# Designing a nanobody for an acidic helix and its neighboring loop

How does one small binding surface satisfy a helix full of negative charge, a greasy strand edge and a polar loop all at once? That is the problem posed by this site on a Bacteroidota arsenate reductase of the glutaredoxin type, an enzyme family that reduces arsenate to arsenite. The target's helix presents E41, E42 and E45, its strands offer Q4, Q29, V30 and I31, and the loop between them runs through N36, P37 and N39. The binder is a nanobody, which reaches its target with three loops, CDR1 to CDR3. Residues are numbered sequentially along each chain.

The structures and the verdicts here both come from computation; nobody measured binding.

Target, arsenate reductase: MMIQILHNNRCSKSRCALQYLENEHIAHQVIPYLENPLNKEELRELINKLGITPEALVRKNEAVYKEHYQDKTFSDEEWISILTENPILIERPIVIKGNKAVIGRPLETVVELLKA

Starting nanobody, the first reference: QVQLVESGGGSVQAGGSLRLSCAASGNTASIAAMGWFRQAPGKEREGVAALRWDFGFTYYADSVKGRFTVSLDNAKNTVYLQMNSLKPEDTALYYCAAVLPAKPGSRLDPSSYDYWGQGTQVTVSA

Co-folded model of the target and the binder:
């Protein structure tokens, strides 16, 4: 079962999770989701593996969120569309093991996923 | 700049199996997704099966679920379509397609792909 990580190299938490996988010699595949964006089907499956609402995946400190989406209410499907159109809004890192995934904040969530 | 070459087509009786191959060459390291499409005479090209390389996700048209399997051999840069329990309705010209980088549309939508092979004929007799 291949471990996968949605990674942004400009994010310290994302680098921390990737470094952990490398230091532990855990075989993994990097998903460069900013260069190769997920479509809606892929994002729905990711959210299902995470077991969270789409809104919980949204990075609310981003300029695009503050300019366009702050103080508004959206359905789950609308959030999925917004996240698909704005990949930078997707919280990172995300580590996937089989049918489960975690947001690697803090790193301990990744450690727990990999032990399960 | 990716080139795609399909092979493995042919004629079989209903209930039979075939395995299609799509060998990719050129800038293969950057391929984000590959798909299999088919076009029967007088019909539009439709998505059959696809895979997203990095995410490991596979996609199947409802008409082929449980009968067809898409897979990847990274070492050979080759995608396969194993077709089991073939029906006369599966008769078509089968195309392989690739995209780099990924597009936001469905992986079974032809518009999501930029590179296409020449096609290989599959004929299933009743």
């Amino acid at each position: 079962m291949m471990i996968q990580i949605l990674h942004n190299n400009r994010c310290s938490k994302s680098r921390c999770a990737l470094q952990y996988l490398e230091n532990e010699h855990i075989a993994h595949q990097v998903i460069p989701y900013l260069e190769n964006p997920l479509n809606k089907e892929e994002l729905r499956e990711l959210i299902n593996k995470l077991g969270i609402t789409p809104e919980a995946l949204v990075r609310k400190n981003e300029a695009v969120y503050k300019e366009h989406y702050q103080d508004k209410t959206f359905s789950d499907e609308e959030w999925i569309s917004i996240l698909t159109e704005n990949p930078i809004l997707i919280e990172r890192p995300i580590v996937i093991k089989g049918n489960k995934a975690v947001i690697g904040r803090p790193l301990e969530t990744v450690v727990e996923l990999l032990k399960a | 700049q990716v080139q795609l070459v399909e092979s493995g087509g042919g004629s079989v009786q209903a209930g039979g199996s075939l395995r299609l191959s799509c060998a990719a060459s050129g800038n293969t390291a950057s391929i984000a997704a590959m798909g299999w499409f088919r076009q029967a005479p007088g019909k539009e090209r439709e998505g059959v099966a696809a895979l997203r390389w990095d995410f490991g996700f596979t996609y199947y048209a409802d008409s082929v679920k449980g009968r067809f399997t898409v897979s990847l051999d990274n070492a050979k840069n080759t995608v396969y379509l194993q077709m089991n329990s073939l029906k006369p309705e599966d008769t078509a010209l089968y195309y392989c397609a690739a995209v780099l980088p990924a597009k936001p549309g469905s992986r079974l939508d032809p518009s999501s792909y930029d590179y296409w092979g020449q096609g290989t004929q599959v004929t299933v007799s009743a």

## 1. G105Y + S106G + R107Y

This mutant changed three neighbors in CDR3, and the mutations were expected to hurt badly. In the reference, the backbone of G105 hydrogen-bonded to the target's N39, while R107 packed against N39 and formed a salt bridge with E42. S106 made only slight contact with N39. The model could not place the mutant with confidence, so its new contacts are unknown. One likely factor is that tyrosine at 107 carries no positive charge to pair with E42. The reference stayed as it was.

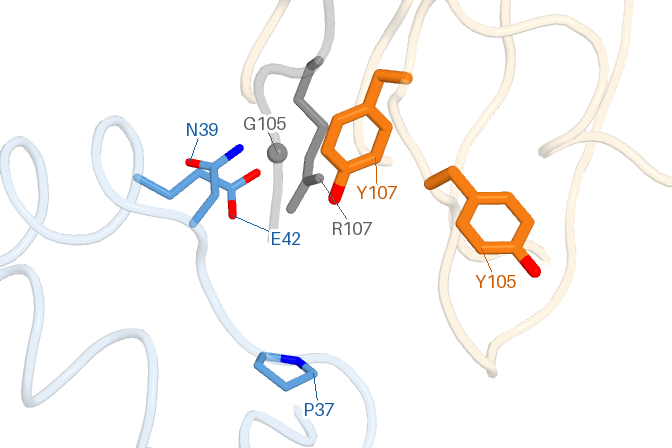
Close-up of G105Y and R107Y near the target's P37, N39 and E42, with the old side chains in gray, the new ones in orange and the target in blue. Throughout, dashed lines are the polar contacts of just the one model drawn; the description keeps to bonds found in a majority of the models.

## 2. S112R

A single mutation near the end of CDR3 swapped a small polar side chain for a long, positively charged one. It, too, was expected to hurt badly. S112 had no lasting contact with the target, and the mutant gave no reliable pose to inspect. The contacts therefore don't explain the result, and the reference was kept.

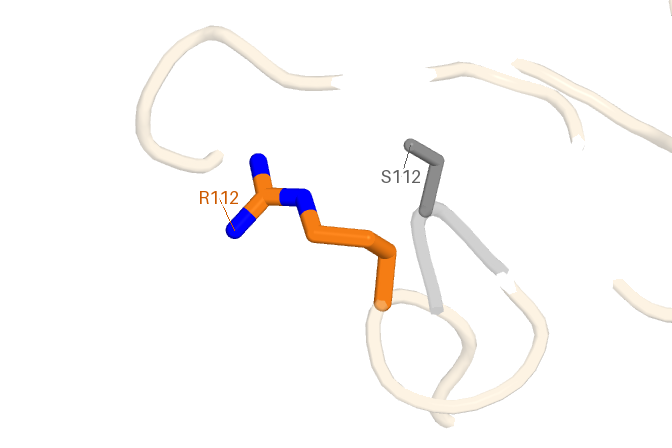
Close-up of S112R, with no target residue near enough to be drawn.

## 3. F55L + P101R + A102L

Here one mutation fell in CDR2 and two in CDR3, and together they were expected to help. F55 had packed on the target's I31, E42 and I96, with its backbone bonded to Q4; L55 kept only the packing on I31. L102 held both the backbone hydrogen bond to N36 and the packing there that A102 had made. R101, like P101, only grazed E35 and N36. Elsewhere, R52 no longer packed on N36 and W53 lost its backbone bond to Q29.

With contacts lost overall, the gain isn't obvious from the interface. Leucine's larger nonpolar surface at 102 may have contributed. All three mutations entered the reference.

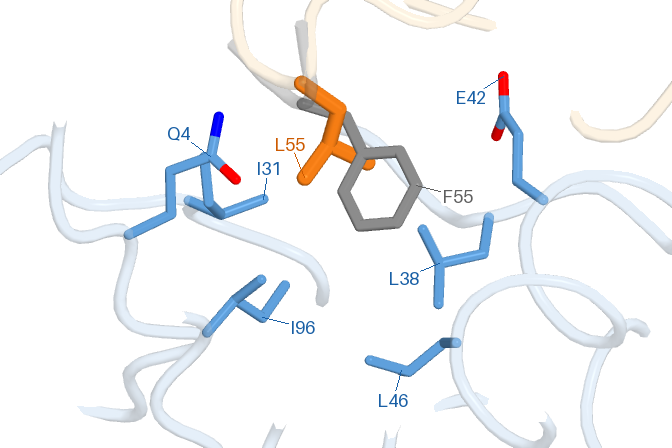
Close-up of F55L beside the target's Q4, I31, L38, E42, L46 and I96.

## 4. A32S + D54N + L55E

The next mutant altered CDR1 at 32 and CDR2 at 54 and 55; it was expected to hurt badly. A32 only brushed N36. D54 packed on I31 and used its backbone to bond Q4, and L55 also packed on I31. No trustworthy pose emerged for the mutant. A plausible reason is that E55 put a charge where a nonpolar side chain had met nonpolar I31, though the three mutations weren't separated. None was carried forward.

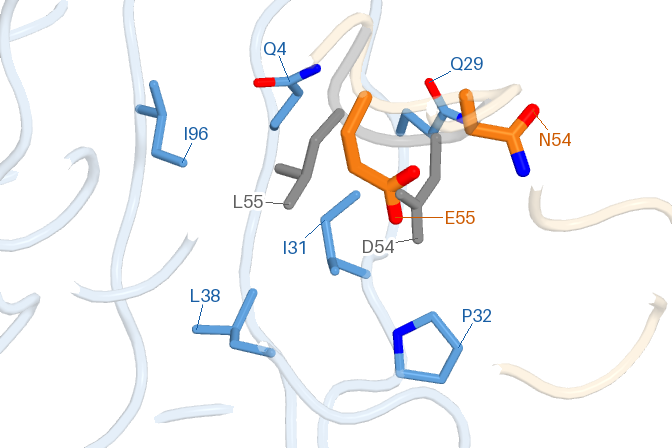
Close-up of D54N and L55E, laid onto the earlier pose, near the target's Q4, Q29, I31, P32, L38 and I96.

## 5. R52S + D54N + F57Y

All three mutations lay in CDR2, and the set was expected to hurt badly. R52 had reached the backbone of N36 and P37 and formed a salt bridge with E42; S52 kept only a hydrogen bond to E42. N54 gave up D54's contacts with Q4 and I31 for E42 and the backbone of N36. Y57 packed on E41 and E42, where F57 had packed on E42 and E45. L55 moved off I31 toward E42, E45 and L46.

Losing arginine's positive charge beside E42 probably mattered, but the mutant can't isolate it. The reference was unchanged.

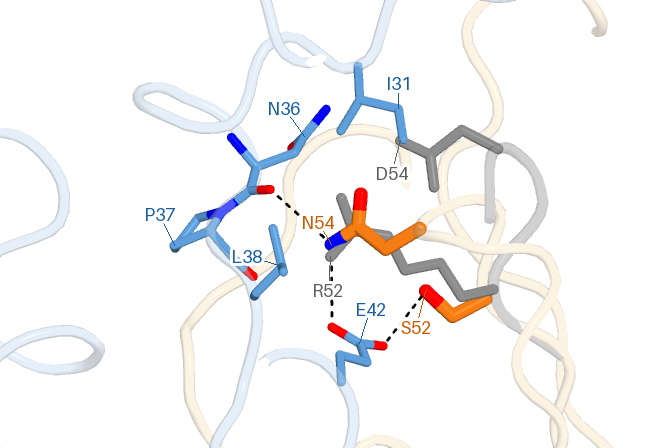
Close-up of R52S and D54N, with the old binder laid onto the new pose, near the target's I31, N36, P37, L38 and E42.

## 6. D54E + Y59T + G105S

Two CDR2 mutations and one in CDR3 made up this mutant, which was expected to hurt, though less severely. E54 packed on Q29 and I31 but lost the backbone bond to Q4 that D54 had made. Y59 had packed on E41 and E42 and hydrogen-bonded to E42; T59 held no lasting contact. S105 preserved the backbone bond to N39. Threonine's smaller, ringless side chain may account for part of the loss. The reference stood.

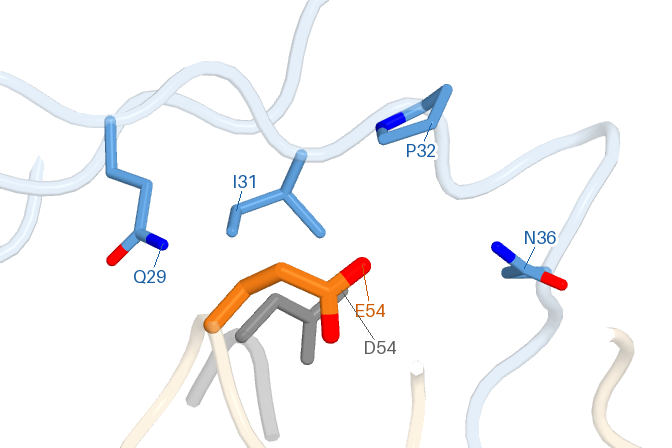
Close-up of D54E near the target's Q29, I31, P32 and N36.

## 7. L55Q + F57D + Y59Q

Three CDR2 side chains facing the target changed at once, a combination expected to hurt badly. In the reference, L55 packed on I31, F57 on E42 and E45, and Y59 on E41 and E42, with a hydrogen bond to E42. The model was unsure where the mutant sat. D57 would bring negative charge toward an already negative helix, so repulsion is a reasonable suspect. These mutations were dropped.

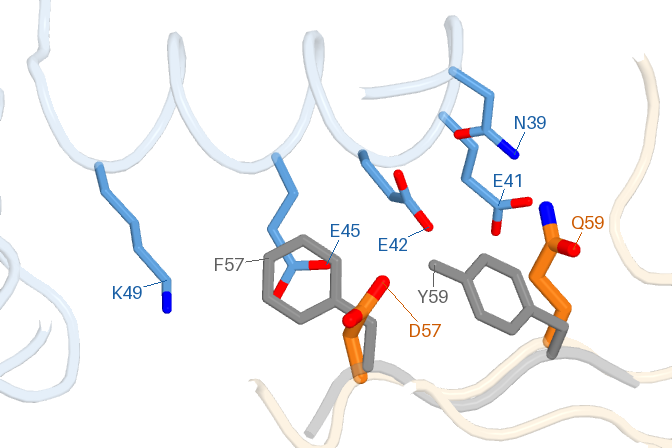
Close-up of F57D and Y59Q, laid onto the earlier pose, near the target's N39, E41, E42, E45 and K49.

## 8. Y59W

Tested alone, this exchange of one aromatic CDR2 residue for a larger one was expected to hurt. W59 still packed on E42, but its hydrogen bond went to E41 instead of E42. L55 gained a backbone bond to Q4 and F57 gained packing on K49, while R107 lost its bond to the backbone of P37. Tryptophan's extra bulk may have disturbed the arrangement, although the contact changes were mixed. Y59 remained in the reference.

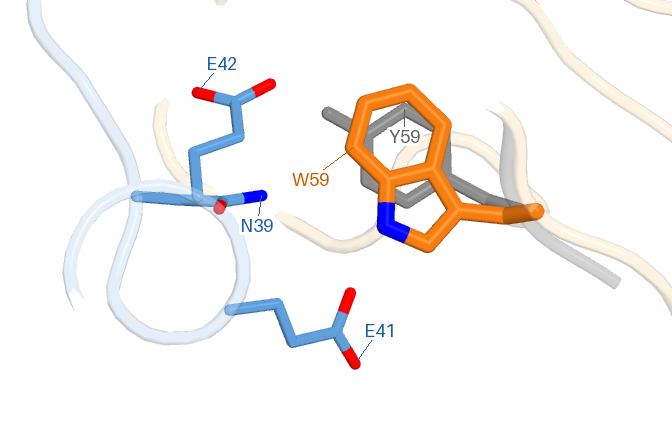
Close-up of Y59W near the target's N39, E41 and E42.

## 9. W53I

This CDR2 mutation replaced a large aromatic residue with a smaller aliphatic one, and was expected to help. Neither W53 nor I53 held a steady contact with the target. The one recorded gain was next door, where the backbone of L55 now bonded to Q4. That may be an indirect benefit, but the contacts offer no firmer explanation. I53 joined the reference.

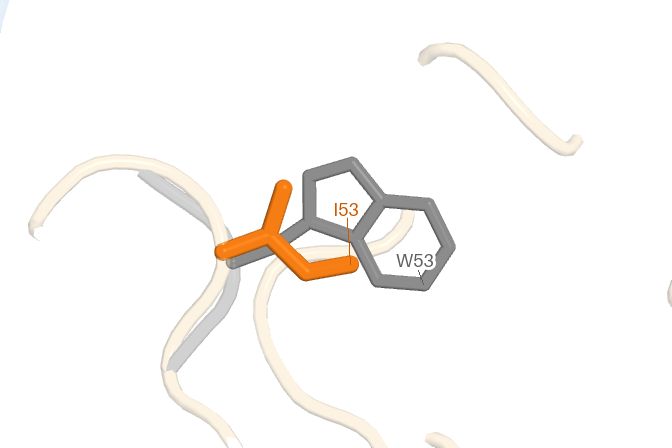
Close-up of W53I, with no target residue near enough to be drawn.

## 10. A29S + F57R + K103R

One mutation in each CDR gave a mutant that was expected to help. Positions 29 and 103 had no steady target contact before or after. At 57, the phenylalanine had packed on E41, E42 and E45; arginine instead formed salt bridges with E41 and E45. D54 lost its backbone bond to Q4.

Opposite charges meeting at 57 are the likeliest source of the gain, though the other two mutations can't be ruled out. All three were carried forward.

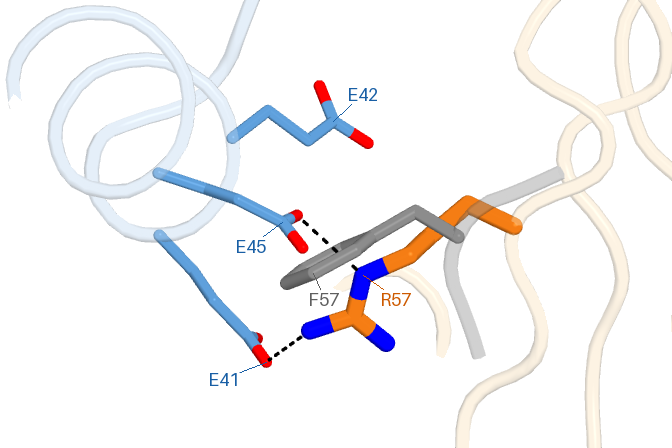
Close-up of F57R near the target's E41, E42 and E45.

## 11. L102N + G105L + R107V

The mutations in this CDR3 mutant were expected to hurt badly. L102 had packed on N36 and bonded to it through its backbone, and G105 had made a backbone bond to N39. R107 had packed on N39, reached the backbone of P37 and paired with E42. No dependable pose came back. Valine can't replace arginine's charge, which may be one cause among several. The reference didn't change.

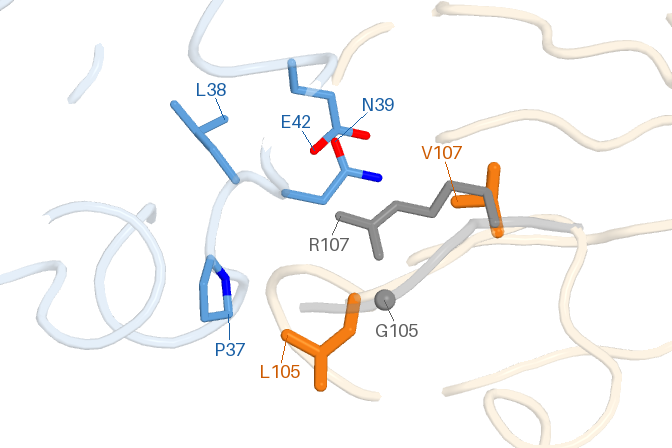
Close-up of G105L and R107V, laid onto the earlier pose, near the target's P37, L38, N39 and E42.

## 12. R52S + Y59F + L100N

With two mutations in CDR2 and one in CDR3, this mutant was expected to hurt badly. R52 had bonded to the backbone of N36 and P37 and paired with E42; Y59 had packed on E41 and E42 and hydrogen-bonded to E42. L100 merely skimmed N36. The mutant's placement was too uncertain to read. Still, S52 lacks the positive charge and F59 lacks the hydroxyl, so both could have weakened the predicted hold on E42. The reference kept its residues.

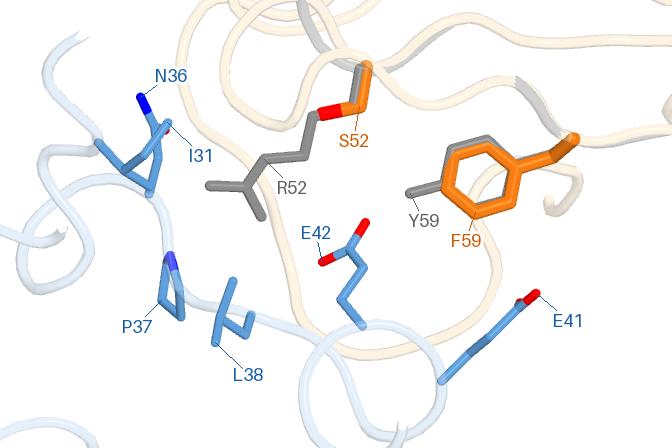
Close-up of R52S and Y59F, laid onto the earlier pose, near the target's I31, N36, P37, L38, E41 and E42.

## 13. L55I + Y59Q + L102V

Two of these mutations were conservative swaps between nonpolar residues, yet the mutant was expected to hurt badly. L55 had packed on I31 and E42 with a backbone bond to Q4, L102 had held N36, and Y59 had contacted E41 and E42. No confident placement followed. Glutamine's lack of an aromatic ring at 59 may have contributed, but the shares of the three can't be divided. Nothing was adopted.

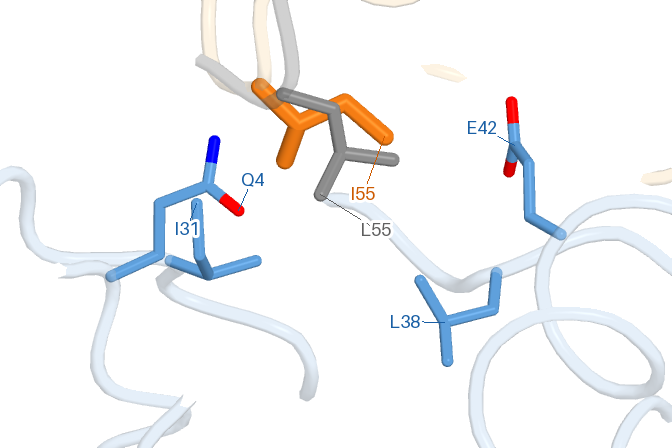
Close-up of L55I, laid onto the earlier pose, near the target's Q4, I31, L38 and E42.

## 14. R57W + R101N + R107T

Three arginines, one in CDR2 and two in CDR3, gave way to uncharged residues, and the result was expected to hurt badly. W57 packed on E42, E45 and K49 in place of R57's salt bridges with E41 and E45. T107 only grazed N39, E41 and E42, losing R107's salt bridge to E42 and its bond to the backbone of P37. N101 kept a slight touch on N36. The loss of positive charge facing the acidic helix is the probable reason. The arginines stayed.

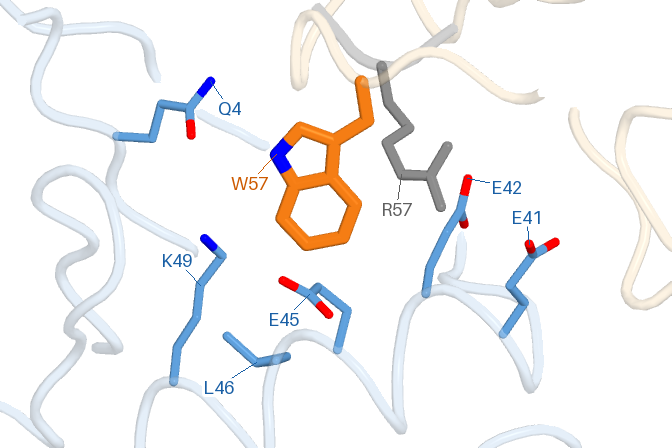
Close-up of R57W near the target's Q4, E41, E42, E45, L46 and K49.

## 15. D54N + L100V + P104G

This mutant, with one CDR2 and two CDR3 mutations, was expected to hurt badly. Yet N54 gained a backbone bond to Q4 and a side-chain bond to the backbone of V30, in place of D54's packing on Q29 and I31. V100 still skimmed N36, and G104 kept only a light touch on N39. R57 even added packing on E41. These contacts don't explain so large a drop. The reference was retained.

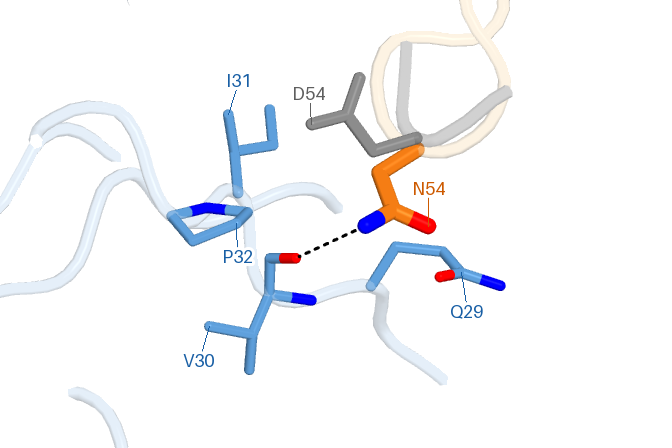
Close-up of D54N near the target's Q29, V30, I31 and P32.

## 16. S112R

The serine-to-arginine mutation near the end of CDR3 returned, now on the updated reference, and was expected to make little difference. Neither side chain had a steady target contact. The same mutation had looked very harmful on the starting design, so its predicted effect depended on the surrounding sequence, for reasons the contacts don't show. S112 was kept.

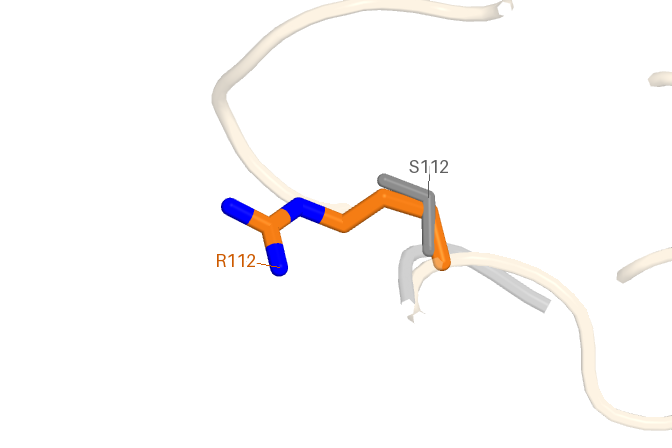
Close-up of S112R in the updated reference, with no target residue near enough to be drawn.

## 17. R57F

This lone CDR2 mutation, which put phenylalanine back at 57, was expected to hurt. F57 packed on E42 and E45, but R57's salt bridges with E41 and E45 were gone. With nothing else changed, the comparison supports arginine here, probably because its charge complements the glutamates. R57 stayed.

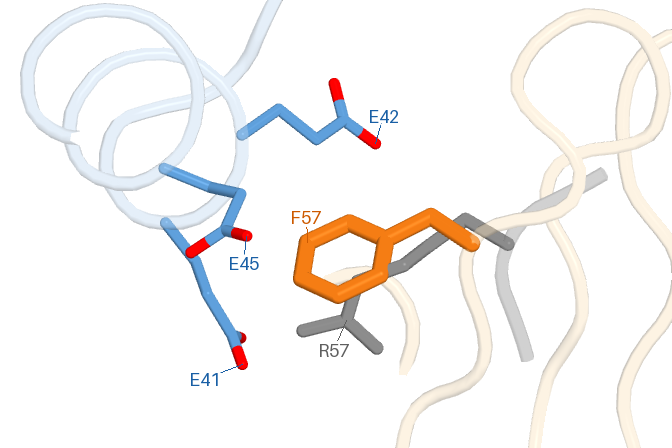
Close-up of R57F near the target's E41, E42 and E45.

## The overall best

The best design was the reference set by A29S + F57R + K103R, which also carried F55L, P101R, A102L and W53I. It was predicted to be far better than the start.

Final nanobody: QVQLVESGGGSVQAGGSLRLSCAASGNTSSIAAMGWFRQAPGKEREGVAALRIDLGRTYYADSVKGRFTVSLDNAKNTVYLQMNSLKPEDTALYYCAAVLRLRPGSRLDPSSYDYWGQGTQVTVSA

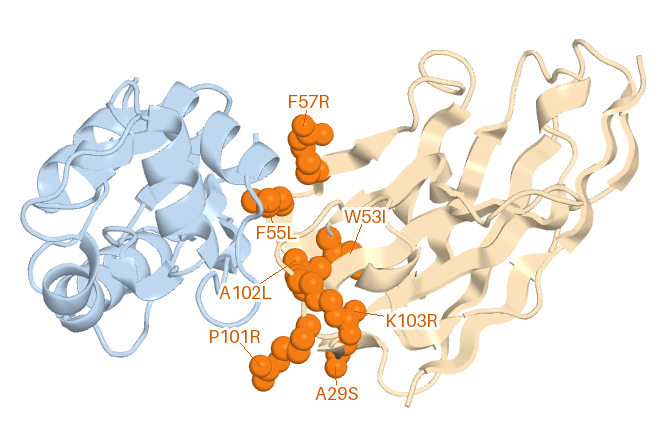
The whole final complex, with the target in pale blue, the binder in pale orange and the side chains that differ from the start as orange spheres.

## What this target wants from a binder

The predictions favor positive charge facing the acidic helix. Arginine at 57 has the clearest support, since reverting it alone was expected to hurt. R52 and R107 also pair with E42 while reaching the loop's backbone, and every mutant that replaced either was expected to hurt badly, though always alongside other mutations.

Position 59 favors tyrosine, which combines an aromatic ring with a hydrogen bond to E42. Tryptophan was expected to hurt on its own; threonine, glutamine and phenylalanine fared poorly only in combinations. Leucine suits 55, beside I31, and 102, beside N36, but its individual benefit was never isolated. Keeping D54 is the cautious choice, as its replacements also failed only in company. G105 is best left alone for the same reason, with its backbone bonded to N39.

What to avoid is negative or merely neutral side chains where arginine meets the glutamates, and charge against I31. Two cautions remain: more hydrogen bonds didn't guarantee a better prediction, and a residue without target contact, such as 53 or 112, could still matter.